# Edits to a minibinder against complement C1q tumor necrosis factor-related protein 2

The target was complement C1q tumor necrosis factor-related protein 2 from Aspidochirotida, possibly a single domain of it.

Target sequence: MSVMGLFGNRKVHFSVAMTGKLEGRETSQPIRFDKVFSREPEELFSVEEKSSEFVCPRPGAYYFTFSIRADQGKSASVQLVKNQTPQVMNFVDLNDNNTGVSTQTVILDLQAGDKVWLRLDGGLDYGLRSHPLSPMITFTGISL

Starting minibinder sequence: MDKLALVAEAYLAGQISFAELVAFSEALQEYLRATYGSERAREAIRAARRYVAYAYLVRFHAGDPELRERHRRAALRYRRRFREAYRRLQ

Folding the sequences together gives this model.
């Protein structure tokens, strides 16, 4: 790691999931991930602490994609946030066919230390439901 | 004058960013909770959030006129619900 600046063009990635469900609160809340599909380097995104964020290791463009599924009888508004600023929203309305997975993608230019994370917006009528064997709430990022 | 509607229309016109729209909505929600209490303000806050979400979707689907119009009608419905709920708080 100490020589990361000498090898600053090495690609990094993570792909993680939340396997349970998340009930909406009156205020927004981070989505915490508990399963790893893939990551490089191994410490890029720790699920042991139910981490909520990617911390950018070096400047560059990064591709992010995230998938959500609303809980039965619920809607869901999930925002991808850079530091404290929302960038894009992934929204599933109860009145629009919300039994499937909805996916949103963005490319962001980041600096070292920038944090990228997902939050479920506030609303008691919001909720997410995944599945431990077939996760439906996913978050993936890769350096370009 | 309905400040939420002015901000949402500015967003729809491309005059402010999504981040600015969200920042106003969150400030409005906190004002409502602080002024009227979380329980009493719940309906107005829910309507405000839905209005913001549908305003986003109108711009997001700008290339699909049928979907854009459906989301526009939903946005107007939640604008009306917000106005009614807010009036009941006052």
């Amino acid at each position: 790691m100490s020589v990361m600046g000498l090898f600053g063009n090495r690609k990094v990635h993570f792909s993680v999931a939340m396997t349970g469900k998340l009930e909406g609160r009156e205020t927004s809340q981070p989505i915490r991930f508990d399963k790893v599909f893939s990551r490089e380097p191994e410490e890029l995104f720790s699920v042991e602490e139910k981490s909520s964020e990617f911390v950018c290791p070096r400047p560059g463009a990064y591709y992010f994609t995230f998938s959500i599924r609303a809980d039965q009888g619920k809607s869901a508004s999930v925002q991808l946030v850079k530091n404290q600023t929302p960038q894009v929203m992934n929204f599933v309305d109860l009145n629009d066919n919300n039994t499937g997975v909805s996916t949103q993608t963005v490319i962001l230019d980041l600096q070292a230390g920038d944090k990228v994370w997902l939050r479920l917006d506030g609303g008691l009528d919001y909720g997410l439901r995944s599945h431990p064997l077939s996760p439906m709430i996913t978050f993936t990022g890769i350096s370009l | 004058m309905d400040k939420l509607a002015l901000v949402a229309e500015a967003y729809l016109a491309g005059q402010i960013s999504f981040a600015e729209l969200v920042a106003f909505s969150e400030a409005l929600q906190e004002y409502l909770r602080a002024t009227y209490g979380s329980e009493r303000a719940r309906e107005a806050i829910r309507a405000a959030r839905r209005y913001v979400a549908y305003a986003y979707l109108v711009r997001f689907h700008a290339g699909d006129p049928e979907l854009r119009e459906r989301h526009r009608r939903a946005a107007l419905r939640y604008r009306r619900r917000f106005r009614e709920a807010y009036r009941r708080l006052q």

All structures and effects described here were computed, not measured, with each outcome resting on a model's assessment of the predicted interface.

## Design 1: A53P

Binder A53, in helix 3, lay against M89 and F91 on a strand of the target. With proline there, the design came out ahead of the starting sequence in the prediction and became the best design so far. P53 touched the same pair, while binder Y56 lost its hydrogen bond to the target's M89 backbone and binder F60 left target Q104. Proline usually strains a helix, but its compact ring may have fitted this hydrophobic patch better than a methyl group.

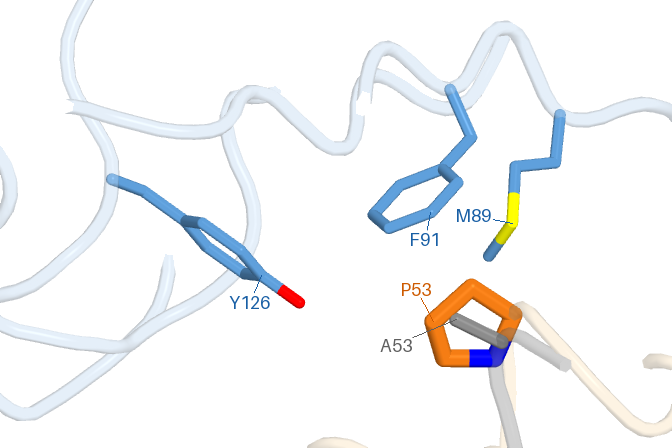
A53P beside target M89, F91 and Y126, with the old side chain in gray, the new one in orange and target residues in blue. These views use one predicted model apiece and draw its polar contacts as dashes; the discussion ignores those that don't recur across predictions.

## Design 2: R50H

In helix 3, binder R50 formed salt bridges with target D93 and D125 and a hydrogen bond with target S75. Replacing it with histidine gave a predicted loss, and the edit was dropped. H50 hydrogen-bonded to target D125 and touched Y126. Shorter and mostly uncharged, it made neither salt bridge, which probably accounted for the cost in this background.

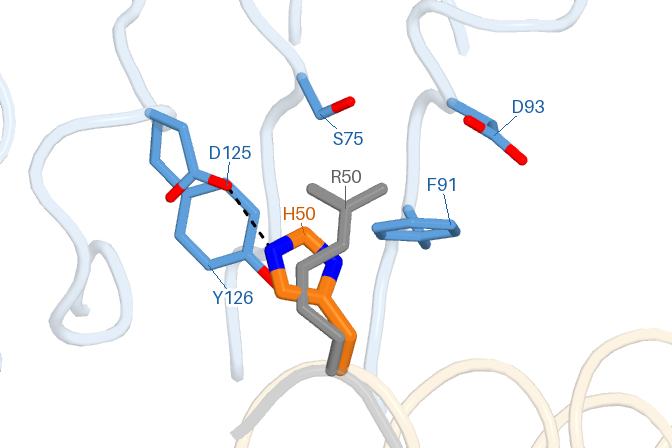
R50H with target S75, F91, D93, D125 and Y126.

## Design 3: A19F

Binder A19, in helix 2, rested on target P86. Phenylalanine at this position reduced predicted binding, so alanine stayed. The ring reached target T85 as well as P86, but hydrogen bonds from binder S38 to target E26 and from binder R50 to target S75 disappeared. The added bulk may have shifted the binder's seating.

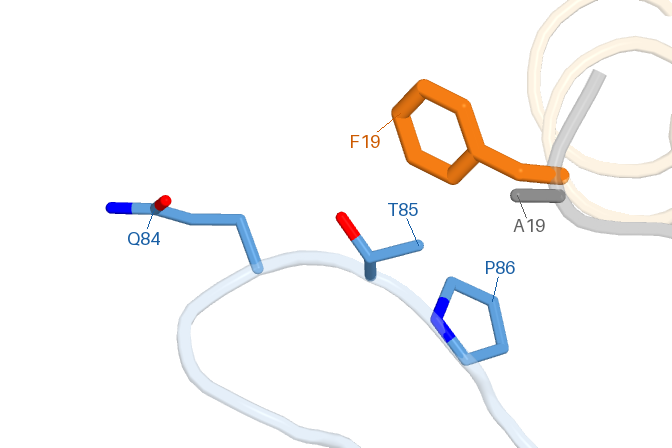
A19F near target Q84, T85 and P86.

## Design 4: A13S, R49N and R50H

Binder A13, in helix 1, had no lasting contact with the target. R49, in helix 3, hydrogen-bonded to the target's G122 backbone, touched G123 and Y126, and paired with D125. Its neighbor R50 engaged target S75, D93 and D125.

Together, the three edits were predicted to stabilize the complex, and this became the best design so far. S13 remained off the interface. N49 kept the G122 bond and the Y126 contact, adding a hydrogen bond from its own backbone to Y126. H50 bonded to target S75 and lay against F91. Since R50H alone had been unfavorable, its effect probably depended on its neighbors, or the other edits outweighed it.

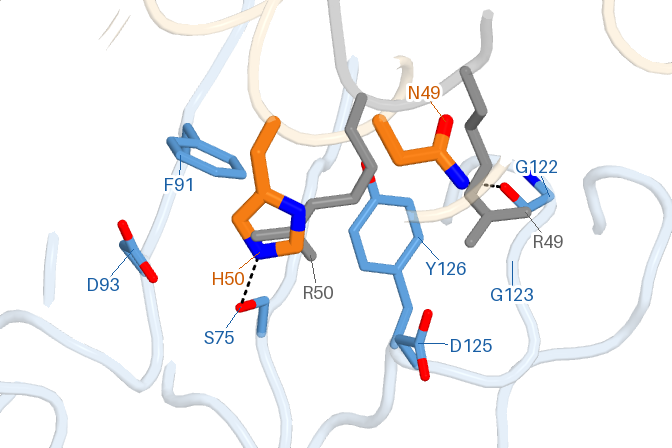
R49N and R50H among target S75, F91, D93, G122, D125 and Y126.

## Design 5: F18Y and R46L

Binder F18, in helix 2, covered target Q79 and the strand from P86 to M89, while R46, in helix 3, leaned on target D125. This pair of edits came out far behind in the prediction and was discarded. The model could no longer place the binder reliably. A hydroxyl may have been hard to accommodate at 18, and leucine is a poor partner for aspartate, but the two effects could not be separated.

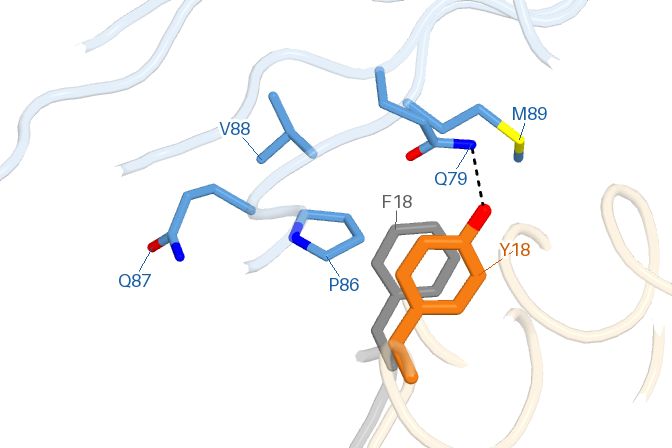
F18Y with target Q79, P86, Q87, V88 and M89.

## Design 6: N49R, P53A and Y54R

These edits all fell in helix 3. Binder N49 bonded to target G122 and Y126, P53 sat on target M89 and F91, and Y54 touched F91 and hydrogen-bonded to target D93. The variant was less likely to bind, by the model, and was not kept.

R49 regained a salt bridge with target D125, and R54 formed others with D93 and D96, while A53 kept the proline's partners. However, position 49 lost its backbone bond to target Y126, position 54 left F91, and binder H50 lost its bond to S75. The added charge pairs apparently did not make up for these changes and the removal of proline.

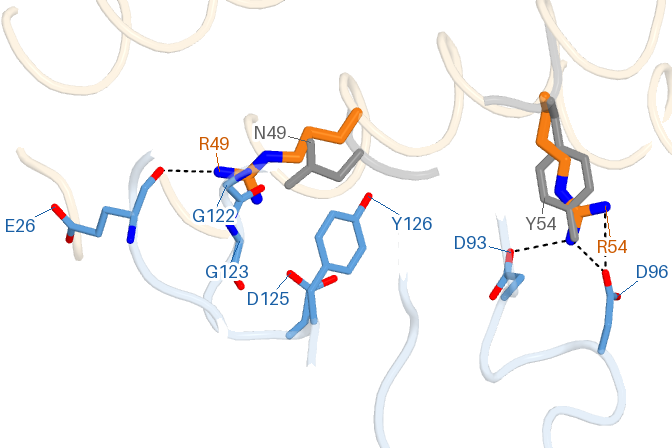
N49R and Y54R with target D93, D96, G122, D125 and Y126.

## Design 7: Y56F

Binder Y56, in helix 3, lay against target M89 and no longer made the hydrogen bonds it had at the start. Removing its hydroxyl improved predicted binding, making this the best design so far. F56 touched target V88 as well as M89, and binder R42 gained a salt bridge with target D125. A wholly nonpolar ring probably suited these hydrophobic residues better than one carrying an unpaired hydroxyl.

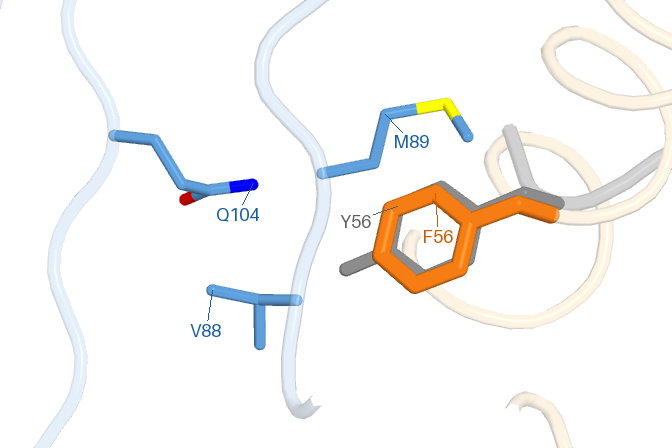
Y56F beside target V88, M89 and Q104.

## Design 8: N49M

Binder N49 hydrogen-bonded to the target's G122 backbone and, through its own backbone, to Y126. Methionine in its place brought a large predicted loss, and asparagine was retained. M49 kept the Y126 bond and spread over target G123, D125 and Y126, but the G122 bond was gone, as was binder R46's contact with D125. A nonpolar chain was probably a poor match for this loop's exposed polar groups.

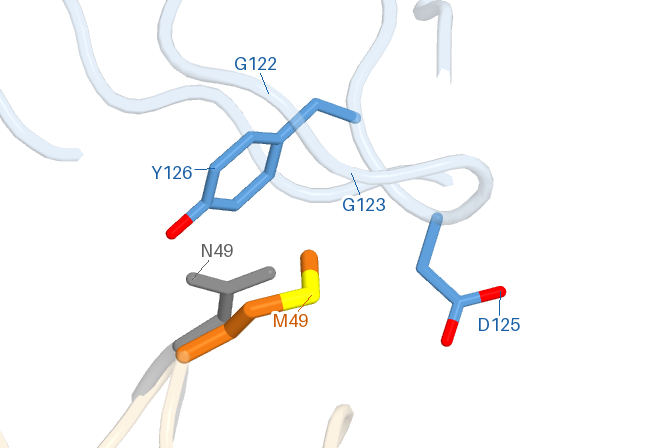
N49M against target G122, G123, D125 and Y126.

## Design 9: F56L and Y78F

Binder F56 covered target V88 and M89, and Y78, in helix 4, hydrogen-bonded to target D93 and N95. The two edits were predicted to destabilize the complex strongly, and neither was carried forward. L56 reached only M89, while F78, lacking a hydroxyl, merely grazed D93. Binder A19 and V22 also lost contact with target P86 and Q79, respectively. Thinner hydrophobic coverage, the missing hydrogen bonds or both could have been responsible.

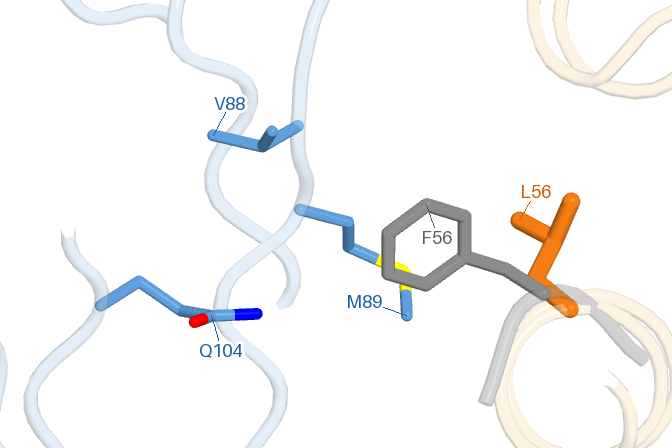
F56L with target V88, M89 and Q104.

## Design 10: F18I, P53A and L57E

Binder F18 spanned target P86 to M89, P53 touched target M89 and F91, and L57, in helix 3, just brushed F91. With all three replaced, the design was much less likely to bind, by the model, and was set aside. No dependable binding arrangement emerged. The edits removed two rings from a largely hydrophobic surface and put a charge beside it, any of which may have contributed.

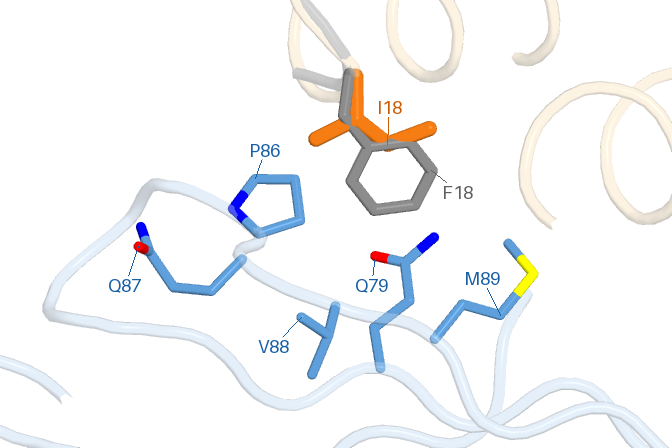
F18I, laid onto the earlier design's pose, with target Q79 and P86 to M89.

## Design 11: F18A

Here the only edit was at binder F18, whose ring lay across target P86, Q87, V88 and M89. Predicted binding fell sharply with alanine, so phenylalanine stayed. The binder's position became uncertain. A methyl group cannot cover that stretch of strand, which suggested that the ring was a main anchor.

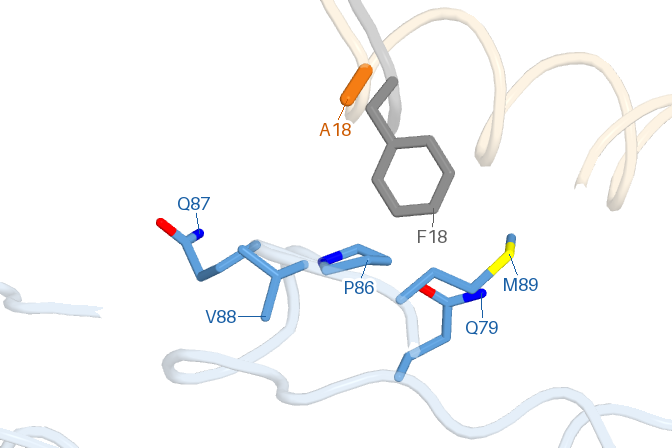
F18A with target Q79, P86, Q87, V88 and M89.

## Design 12: Y54K

Binder Y54 rested against target F91 and D93 and hydrogen-bonded to the aspartate. The lysine variant came out far behind in the prediction and was dropped. The model found no convincing way to dock it. Although lysine could in principle pair with target D93 or D96, the site seemed to prefer a ring with a hydroxyl to a flexible positive charge, in keeping with design 6.

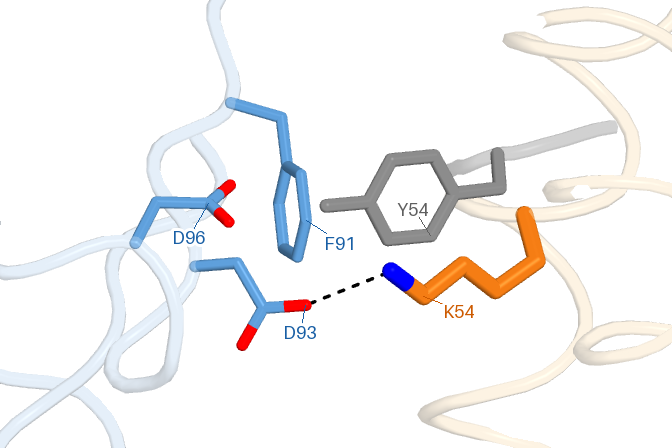
Y54K near target F91, D93 and D96.

## Design 13: V22Q and N49F

Binder V22, in helix 2, touched target Q79 and P86, while N49 bonded to target G122 and Y126. Changing both produced a large predicted loss, leaving the best design so far as it was. The complex was too uncertain for contacts to be assigned. Phenylalanine, like methionine, lacks asparagine's polar amide, though a longer, polar residue at 22 may also have been costly.

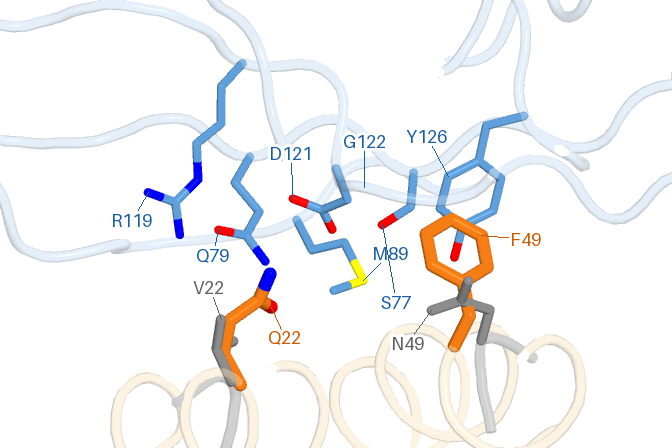
N49F and V22Q, laid onto the earlier design's pose, with target S77, Q79, M89, R119, G122 and Y126.

## Design 14: R33K, S38K and F56I

Binder R33, in helix 2, formed a salt bridge with target E26, and binder S38, in helix 3, hydrogen-bonded to the same glutamate. F56 lay on target V88 and M89. The combination greatly reduced predicted binding and was abandoned. It yielded no trustworthy placement. The lysines may not have reproduced the geometry around target E26, or isoleucine may have covered less than the aromatic ring.

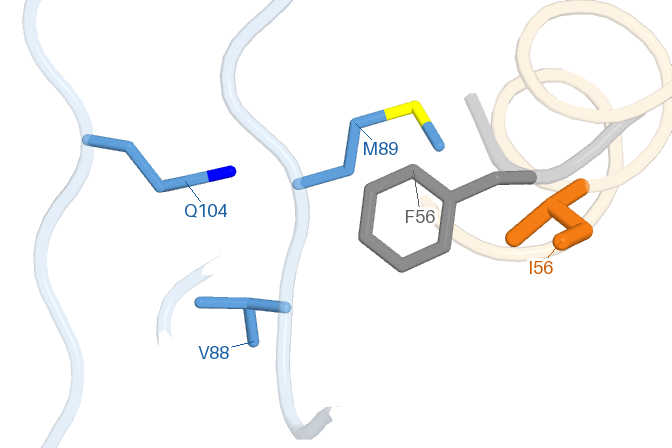
F56I, laid onto the earlier design's pose, with target V88, M89 and Q104.

## Design 15: Q29Y and R46N

Binder Q29, in helix 2, made only marginal contact with target G122, and R46 lay against target D125, at this stage forming a salt bridge. These edits gave a predicted gain, and the variant became the best design so far.

Y29 made no persistent target contact, while N46 still touched D125. Binder N49 exchanged its bond to target G122 for one to D125, H50 settled against target S75, and R42 lost its salt bridge to D125. The shorter residue at 46 may have given N49 access to the aspartate, but neither edit was tested alone.

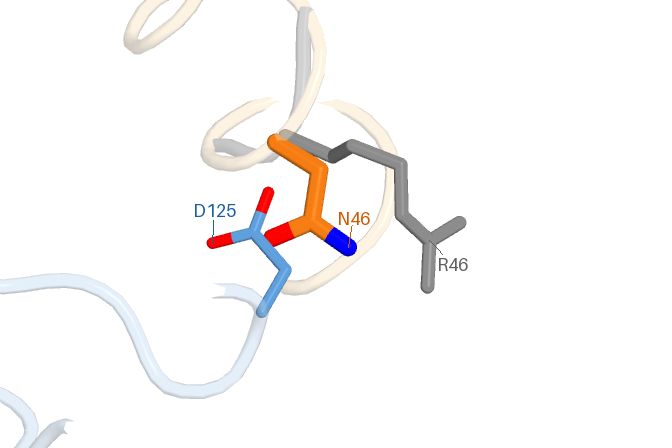
R46N beside target D125.

## Design 16: L57M

Binder L57 now sat against target F91. With methionine there, the design came out behind in the prediction, and leucine was kept. M57 touched the same residue, while binder F18 gained contact with target Q79 and A19 lost contact with P86. These small shifts did not clearly explain the result.

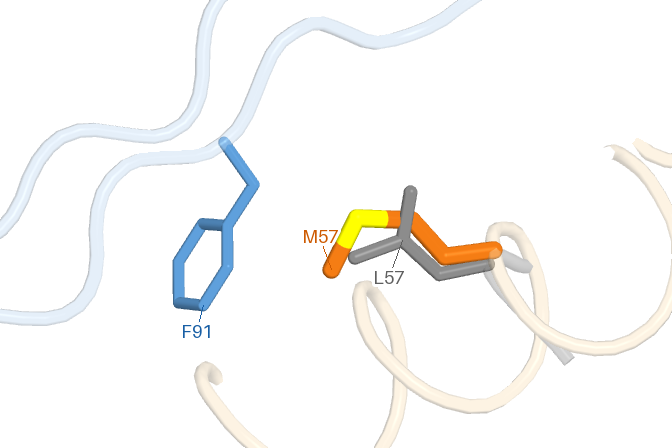
L57M beside target F91.

## Design 17: N49Q, P53H and Y54K

Binder N49 bonded to target D125 and Y126, P53 fitted against target M89 and F91, and Y54 engaged F91 and D93. Replacing all three left the design far less likely to bind, by the model, and the edits were not kept. No reliable complex was predicted. Y54K had done this on its own, so the result said little about the larger residues at 49 and 53.

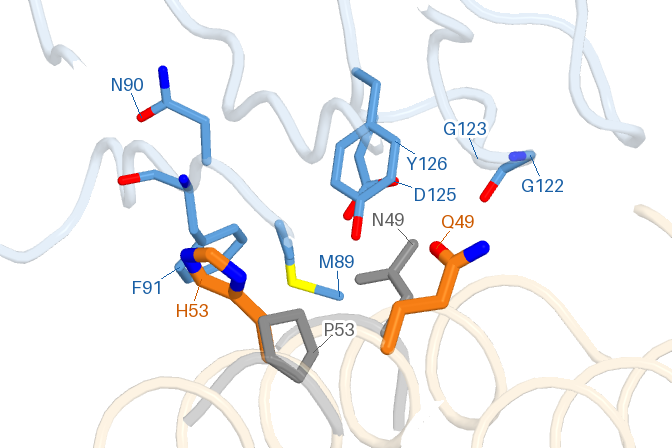
N49Q and P53H, laid onto the earlier design's pose, with target M89, F91, G122, D125 and Y126.

## The final design

Design 15 was the best overall, coming out far ahead of the start in the prediction, with a confidently modelled interface. It carried A13S, Q29Y, R46N, R49N, R50H, A53P and Y56F.

Final sequence: MDKLALVAEAYLSGQISFAELVAFSEALYEYLRATYGSERAREAINAANHYVPYAFLVRFHAGDPELRERHRRAALRYRRRFREAYRRLQ

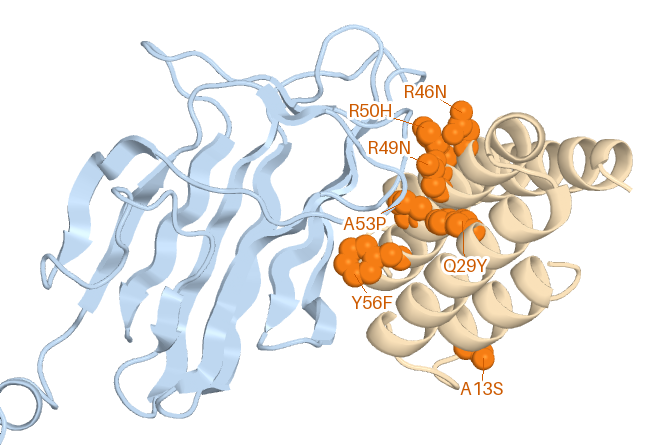
The whole final complex, with the target in pale blue, the binder in pale orange and side chains that differ from the start as orange spheres.

## What the predictions favor against this target

The predictions favored close nonpolar coverage of the target strand from P86 to F91. On the binder, this meant phenylalanine at 18 and 56, proline at 53, leucine at 57 and a small residue at 19. Tyrosine at 54 linked that surface to target D93. Single edits supported each of these choices, with the largest predicted losses at 18 and 54.

At the target loop from G122 to Y126, the model favored a short polar residue, asparagine, at binder position 49. N46 and H50 accompanied it, although both were kept only as parts of combined edits. Binder Y78 bonded to target D93 and N95, binder R33 and S38 held target E26, and binder E26 paired with target R119, but these contacts were not tested individually.

The predictions argued against shrinking F18, adding bulk at 19, placing a nonpolar side chain at 49 or trading Y54 for a positive charge. Despite the target's nearby aspartates, more salt bridges did not reliably improve predicted binding.